Interviewer: The target is an HMA domain-containing protein from the Terrabacteria group.

Target sequence: MSKIVMKLDELSCPSCMAKIEGALNTTNGVEMAKVLFNASKVKAEFDDNQVTATDLVSKVEGLGYVVQKSKVTEI

Starting minibinder: SYSEKFWRRPVKEFFKLVDKVEDAKDENGGSLSREEARAFAERFIRRFGRELVREIVETEKDQIDEEAIPLLIVFMEMLQ

Modelled complex:
Amino acid sequence: MSKIVMKLDELSCPSCMAKIEGALNTTNGVEMAKVLFNASKVKAEFDDNQVTATDLVSKVEGLGYVVQKSKVTEI
Amino acid sequence: SYSEKFWRRPVKEFFKLVDKVEDAKDENGGSLSREEARAFAERFIRRFGRELVREIVETEKDQIDEEAIPLLIVFMEMLQ
Repeated sequence: MSKIVMKLDELSCPSCMAKIEGALNTTNGVEMAKVLFNASKVKAEFDDNQVTATDLVSKVEGLGYVVQKSKVTEI
Repeated sequence: SYSEKFWRRPVKEFFKLVDKVEDAKDENGGSLSREEARAFAERFIRRFGRELVREIVETEKDQIDEEAIPLLIVFMEMLQ
């Protein structure tokens, strides 16, 4: 299991939370995903055997958000 | 509806400070010393006032990652 924290450009729209959380929480291998709106961050816990950190970043970028950087830690 | 005054300046400035601490750790192994973190927290509290800062810290602490927990601890110590 791993955790990723993605730092995004400043979020201005609350509906962005549901869109990002929905996309990540329906991804195979993602155990949980949460958007930290005021911090402009996305946190997710995922199974490294099913999905990669790069896959999750690509999903968020595919929704139209800019990921400035990310950090992955083993949990 | 939610008051935008509560969200705008002080909350944004709080997370800019958090980002600064996290960025310092990421670049060149540089980190804020406890004394530097306290100085930043003290200036922040003077700027926005103890009550507003206490509310920000309490409501936003779950949005702080482990890299900036030392800054959070300093805020909590100064605001108790």

All structures and outcomes here are computed predictions, not measurements.

What comes of changing binder aspartate 62 to glutamate and glutamine 63 to glutamate?

Designer: Both sit in helix 3, with unknown contacts because the starting binder cannot be placed reliably. The candidate ranks about the same, so the start remains the working design. Glu63 touches target Leu36 and Asn38 and hydrogen-bonds to the backbone of Asn38 and Ala39, while Glu62 finds no lasting partner.

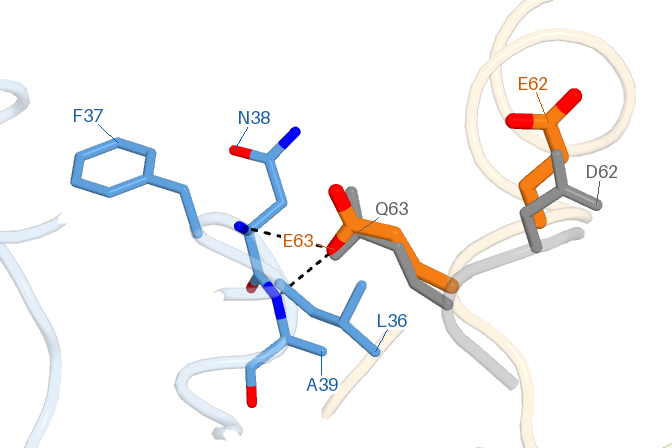
Glutamine 63 to glutamate and aspartate 62 to glutamate, old side chains gray and new orange, with target Leu36 to Ala39 in blue. Only one of the repeated predictions is pictured each time, with dashes for its possible hydrogen bonds; the description keeps to bonds found in a majority of the models.

Interviewer: What about aspartate 62 to histidine, with glutamate 67 to valine in a loop?

Designer: Neither original residue has known contacts. This candidate ranks lower, and its placement is too uncertain to say why.

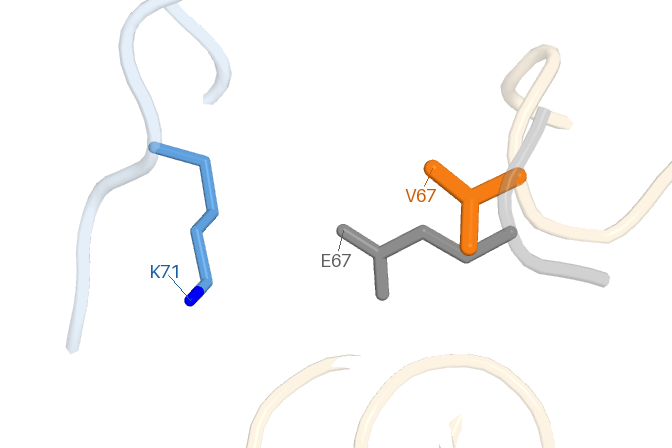
Glutamate 67 to valine, beside target Lys71.

Interviewer: And tryptophan 7 to tyrosine in helix 1, with glutamine 63 to tryptophan?

Designer: Again the old contacts are unknown. The pair ranks lower, with no dependable interface to explain it.

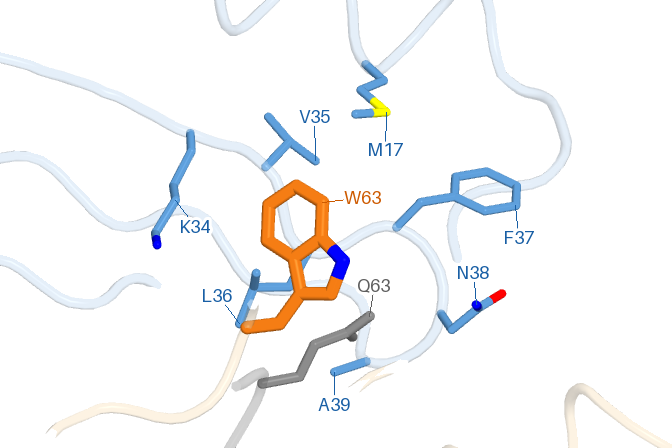
Glutamine 63 to tryptophan, near target Met17 and Lys34 to Ala39.

Interviewer: Lysine 12 to histidine and aspartate 65 to threonine?

Designer: They lie in helix 1 and a loop, respectively, with undetermined partners. The candidate ranks lower, and how it docks remains unclear.

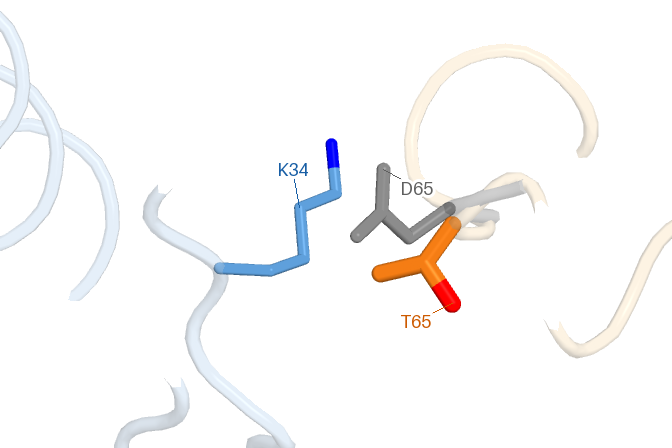
Aspartate 65 to threonine near target Lys34, with the old binder overlaid on the new pose.

Interviewer: How about glutamate 60 to glutamine with glutamine 63 to glutamate?

Designer: Neither helix 3 residue has established contacts beforehand. This candidate ranks higher and becomes the working design. Gln60 rests against target Asn38 and hydrogen-bonds to it. Glu63 touches target Leu36 and bonds to the backbone of Asn38 and Ala39, whose amide groups likely suit a carboxylate. Glu63 brings no gain alongside Glu62, so the accompanying mutation seems to matter.

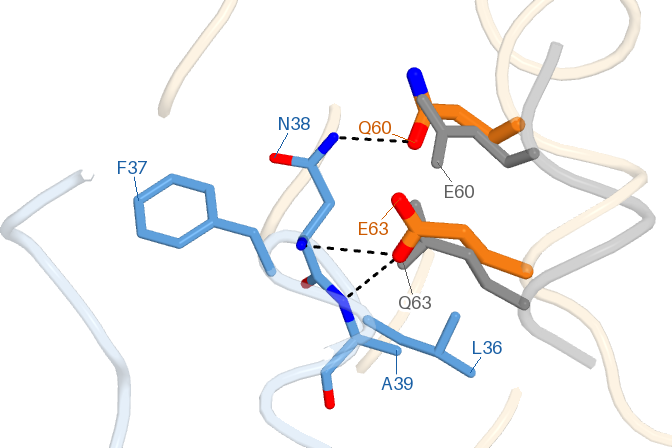
Glutamine 63 to glutamate and glutamate 60 to glutamine, with target Leu36 to Ala39.

Interviewer: Next, phenylalanine 15 to arginine, aspartate 23 to proline and glutamate 63 to lysine?

Designer: In helix 1, Phe15 lies against target Asn38 and Ala39, and Asp23 pairs with target Lys69. Glu63 holds the target backbone. The candidate ranks far lower and loses its defined placement. Aromatic loss, a proline within a helix and charge reversal could each contribute.

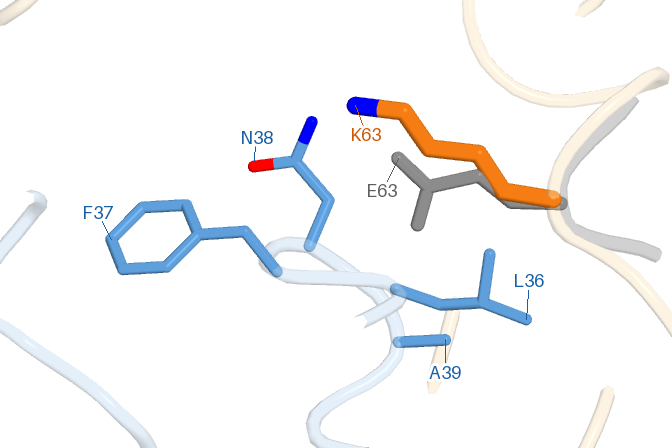
Glutamate 63 to lysine, overlaid on the earlier pose beside target Leu36 to Ala39.

Interviewer: What of proline 10 to alanine, aspartate 26 to tyrosine and aspartate 65 to glutamate?

Designer: In helix 1, Pro10 has no stable contact and Asp26 grazes target Lys71, while Asp65 forms a salt bridge with target Lys3. The result ranks higher, and all three carry forward. Tyr26 leans on target Lys71 and hydrogen-bonds to the backbone of Val72. Glu65 bridges both target Lys3 and Lys43, probably through its longer reach. Ala10 stays unengaged but may steady the helix, and binder Lys12 stops packing against target Glu10. No single mutation can take the credit.

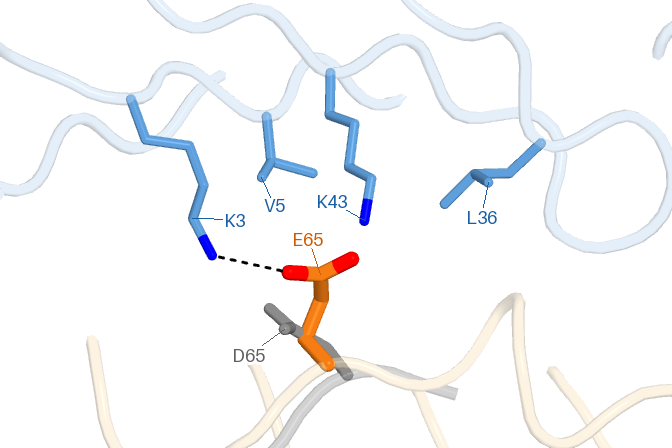
Aspartate 65 to glutamate, among target Lys3, Val5, Leu36 and Lys43.

Interviewer: Then tyrosine 26 to glutamine, glutamate 27 to tryptophan and glutamate 67 to asparagine?

Designer: Tyr26 contacts target Lys71 and Val72, its neighbour Glu27 pairs with target Lys69, and Glu67 brushes target Lys71. This ranks far lower. None of the replacements keeps a steady contact, and binder Glu65 loses both salt bridges, suggesting a poorer match to the target's lysines.

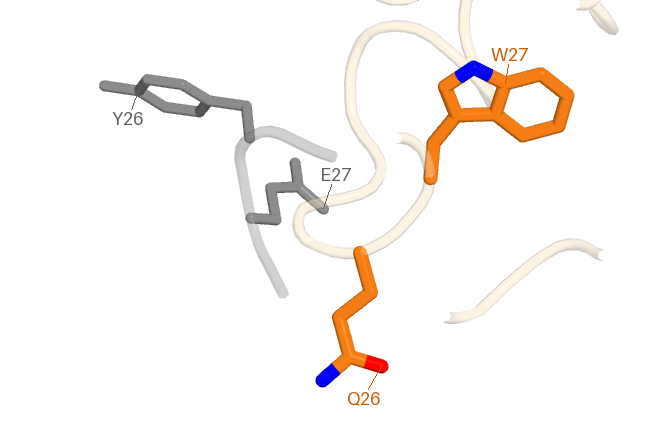
Tyrosine 26 to glutamine and glutamate 27 to tryptophan, with the old binder overlaid on the new pose and no target residue close enough to draw.

Interviewer: Phenylalanine 15 to arginine, glutamate 22 to aspartate and glutamate 27 to tryptophan?

Designer: Along helix 1, Phe15 covers target Asn38 and Ala39, while Glu22 and Glu27 pair with target Lys41 and Lys69, respectively. The candidate ranks far lower, without a clear docking position. Lost packing and less negative charge facing the lysines are plausible causes.

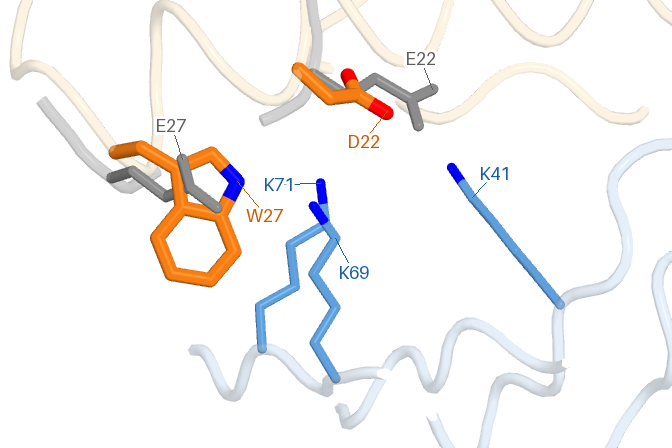
Glutamate 27 to tryptophan and glutamate 22 to aspartate, overlaid on the earlier pose near target Lys41, Lys69 and Lys71.

Interviewer: How do lysine 25 to tyrosine and tyrosine 26 to tryptophan fare?

Designer: Lys25 has no regular partner, and Tyr26 meets target Lys71 and Val72. Ranking far higher, this becomes the working design. Trp26 gives up the backbone hydrogen bond but spans target Lys71 and Thr73, while Tyr25 makes no steady contact. Binder Glu65 gains packing against target Leu36 and Lys43, and binder Gln60 loses its packing against target Asn38. The broader ring probably covers the nonpolar parts of lysine and threonine better, though Tyr25 may help indirectly.

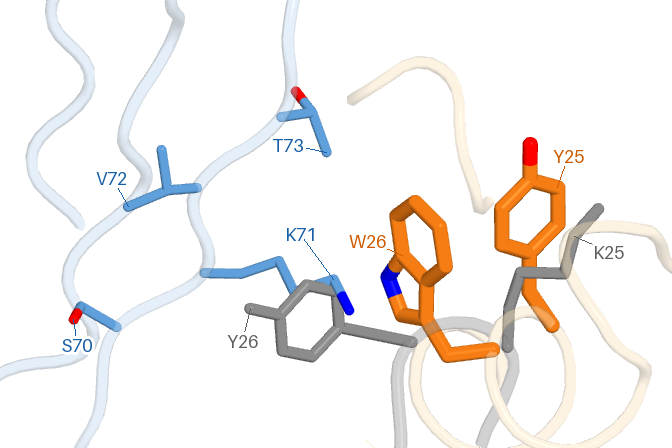
Tyrosine 26 to tryptophan and lysine 25 to tyrosine, beside target Ser70 to Thr73.

Interviewer: What about valine 11 to lysine, tryptophan 26 to aspartate and threonine 59 to serine?

Designer: Val11 in helix 1 touches target Asn38, Trp26 covers target Lys71 and Thr73, and Thr59 in helix 3 has no consistent contact. The candidate ranks far lower. Binder Lys11 and Glu63 add hydrogen bonds to target Asn38, and binder Asp26 and Glu67 pair with target Lys71. However, the Thr73 contact and Glu65's packing disappear, so the added polar contacts apparently cannot compensate.

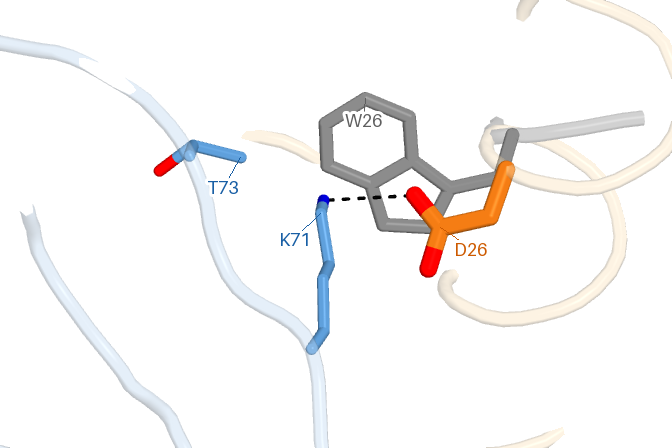
Tryptophan 26 to aspartate, with target Lys71 and Thr73.

Interviewer: And tryptophan 26 to aspartate, glutamate 63 to glutamine and glutamate 65 to aspartate?

Designer: Trp26 lies across target Lys71 and Thr73, Glu63 meets target Leu36, Asn38 and Ala39, and Glu65 meets target Lys3, Leu36 and Lys43. This also ranks far lower. Asp26 has no lasting contact, Gln63 keeps the backbone bonds, and Asp65 pairs with target Lys41 and Lys43. Binder Asp19 loses target Lys41, while binder Glu67 gains target Lys71. Reduced packing at all three sites may be responsible.

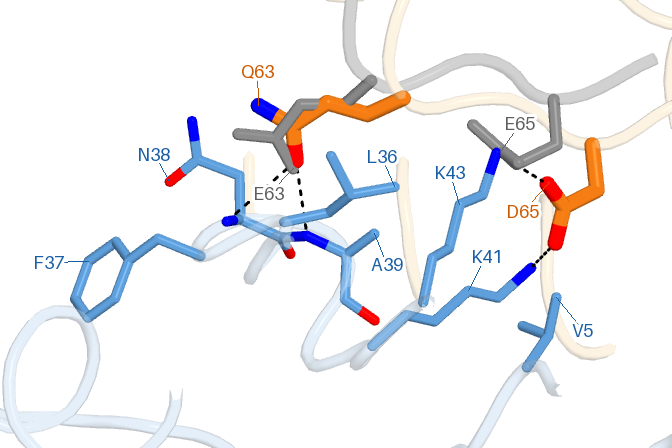
Glutamate 63 to glutamine and glutamate 65 to aspartate, near target Leu36, Asn38, Lys41 and Lys43.

Interviewer: What if it is only glutamate 63 to glutamine and glutamate 65 to aspartate?

Designer: They start from those same contacts around target Leu36. Even with binder Trp26 retained, the candidate ranks far lower. The backbone bonds and both salt bridges survive, but position 63 no longer packs against target Asn38, nor position 65 against target Leu36 and Lys43. Charge at 63, length at 65, or both seem important.

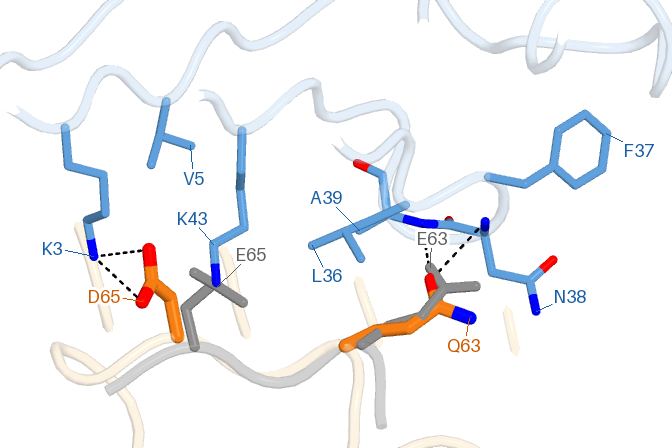
Glutamate 63 to glutamine and glutamate 65 to aspartate, near target Lys3, Leu36, Asn38 and Lys43.

Interviewer: Phenylalanine 15 to valine with valine 18 to tryptophan?

Designer: Phe15 rests on target Asn38 and Ala39, and Val18, a helical turn away, skims target Lys41. The pair ranks far lower and cannot be placed with confidence. Valine may leave a gap, or tryptophan may crowd the interface.

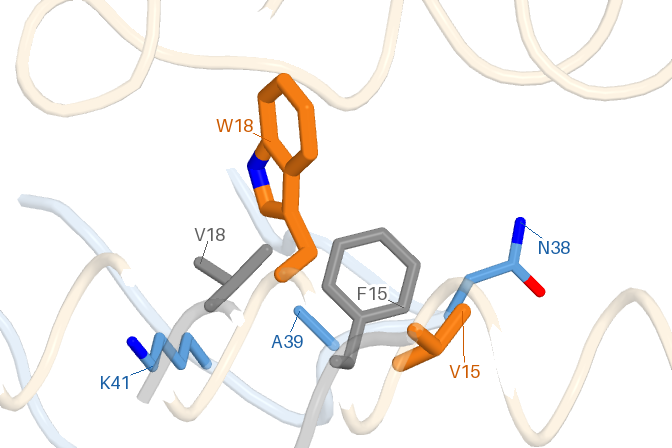
Phenylalanine 15 to valine and valine 18 to tryptophan, with target Asn38, Ala39 and Lys41.

Interviewer: Suppose phenylalanine 15 to valine comes with glutamate 22 to methionine?

Designer: That replaces the same ring and an acid paired with target Lys41. It ranks far lower too, with uncertain docking, perhaps because both packing and charge pairing are removed.

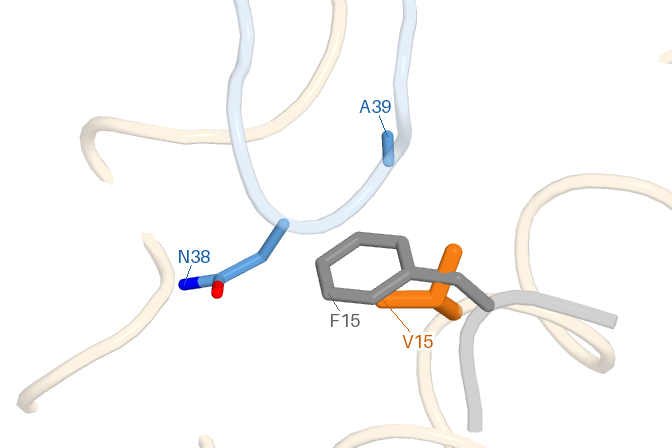
Phenylalanine 15 to valine, beside target Asn38 and Ala39.

Interviewer: And phenylalanine 15 to lysine with glutamate 22 to glutamine?

Designer: The original partners are again target Asn38, Ala39 and Lys41. The ranking is far lower, and no reliable arrangement emerges. Beyond the missing ring, a more positive helix probably suits this lysine-rich surface poorly.

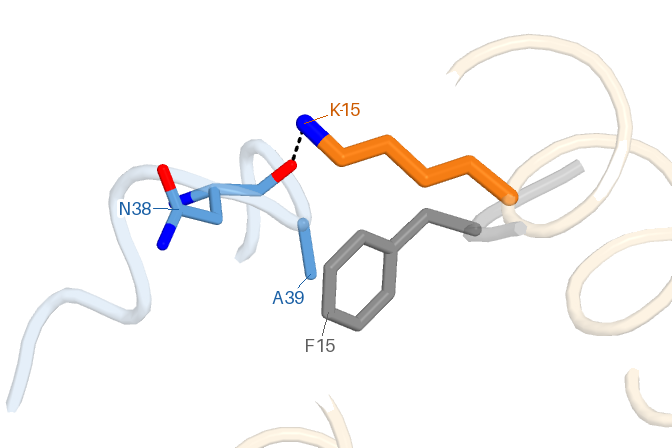
Phenylalanine 15 to lysine, beside target Asn38 and Ala39.

Interviewer: What happens with valine 11 to histidine and aspartate 19 to tyrosine?

Designer: Val11 touches target Asn38, while Asp19 in helix 1 bridges target Lys7 and Lys41. This candidate ranks far lower, its position unresolved. Tyrosine cannot replace those salt bridges, and either larger side chain might fit badly.

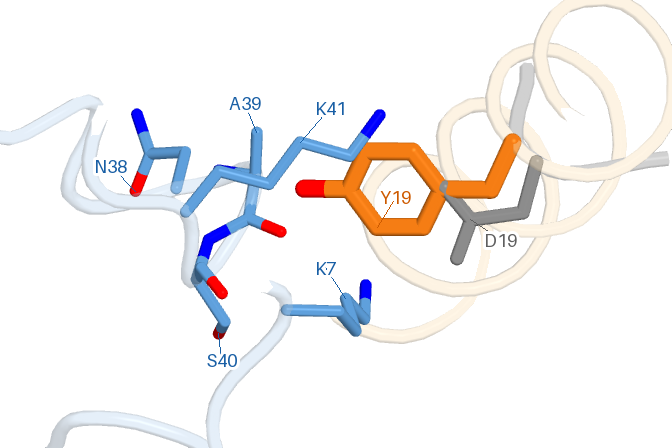
Aspartate 19 to tyrosine, overlaid on the earlier pose near target Lys7 and Asn38 to Lys41.

Interviewer: How about phenylalanine 15 to tyrosine and tryptophan 26 to aspartate?

Designer: Phe15 sits against target Asn38 and Ala39, and Trp26 against target Lys71 and Thr73. Together the mutations rank far lower. Tyr15 preserves the packing, and binder Asp26 and Glu67 pair with target Lys71, but binder Glu63 loses its hold on target Asn38 and Ala39. Losing tryptophan is a likely cause, although the added hydroxyl could also disturb Glu63.

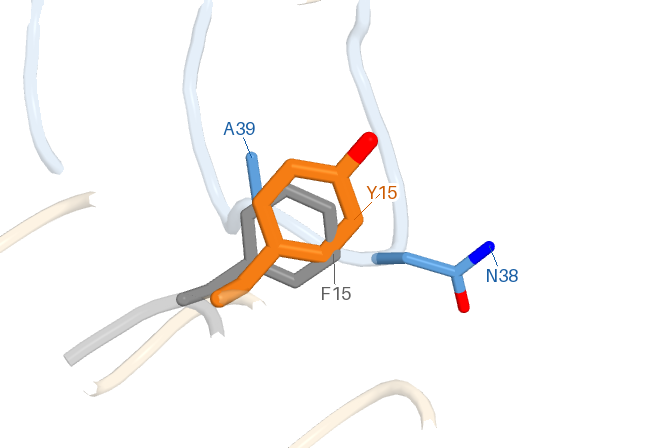
Phenylalanine 15 to tyrosine, with target Asn38 and Ala39.

Interviewer: And phenylalanine 15 to valine with glutamate 65 to aspartate?

Designer: Phe15 contacts target Asn38 and Ala39, and Glu65 reaches target Lys3, Leu36 and Lys43. The candidate ranks far lower and has no trustworthy placement. Both side chains shrink, which may loosen the fit.

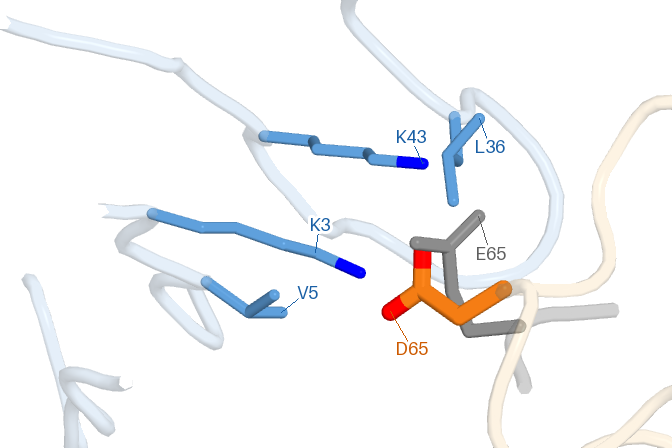
Glutamate 65 to aspartate, among target Lys3, Val5, Leu36 and Lys43.

Interviewer: Which design comes out best overall?

Designer: The working design carrying Ala10, Tyr25, Trp26, Gln60, Glu63 and Glu65 ranks far higher than the start and has a confidently predicted interface.

Its sequence is: SYSEKFWRRAVKEFFKLVDKVEDAYWENGGSLSREEARAFAERFIRRFGRELVREIVETQKDEIEEEAIPLLIVFMEMLQ

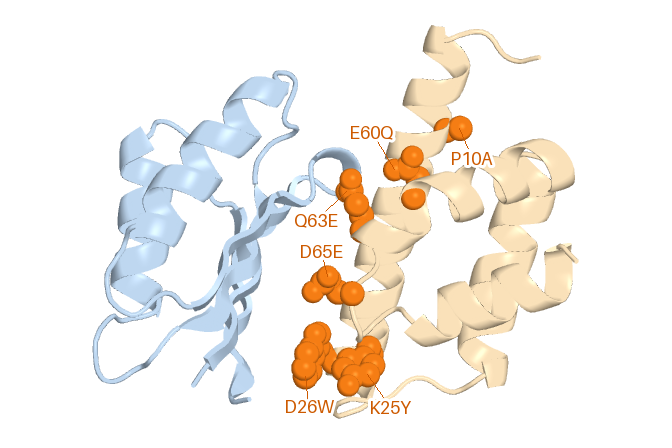
The whole final complex, with the target pale blue, the binder pale orange and side chains that differ from the start as orange spheres.

Interviewer: What does this target want from a binder?

Designer: The predictions favor acids facing its lysines, supported by close packing. On binder helix 1, Asp19 pairs with target Lys7 and Lys41, Glu22 with target Lys41, and Asp23 with target Lys69, while Lys12 complements target Glu10. The same helix supplies a small nonpolar Val11 against target Asn38, an aromatic Phe15 over target Asn38 and Ala39, and a broad Trp26 across target Lys71 and Thr73.

Further along the binder, they favor an amide at 60 to hydrogen-bond with target Asn38, glutamate at 63 for the backbone of target Asn38 and Ala39, and glutamate at 65 to reach target Lys3 and Lys43 while lying against Leu36.

Because the mutations come in groups, individual roles remain inferences. Still, the predictions argue against replacing Phe15, trading Trp26 for a salt bridge, or neutralizing, reversing or shortening these interface acids.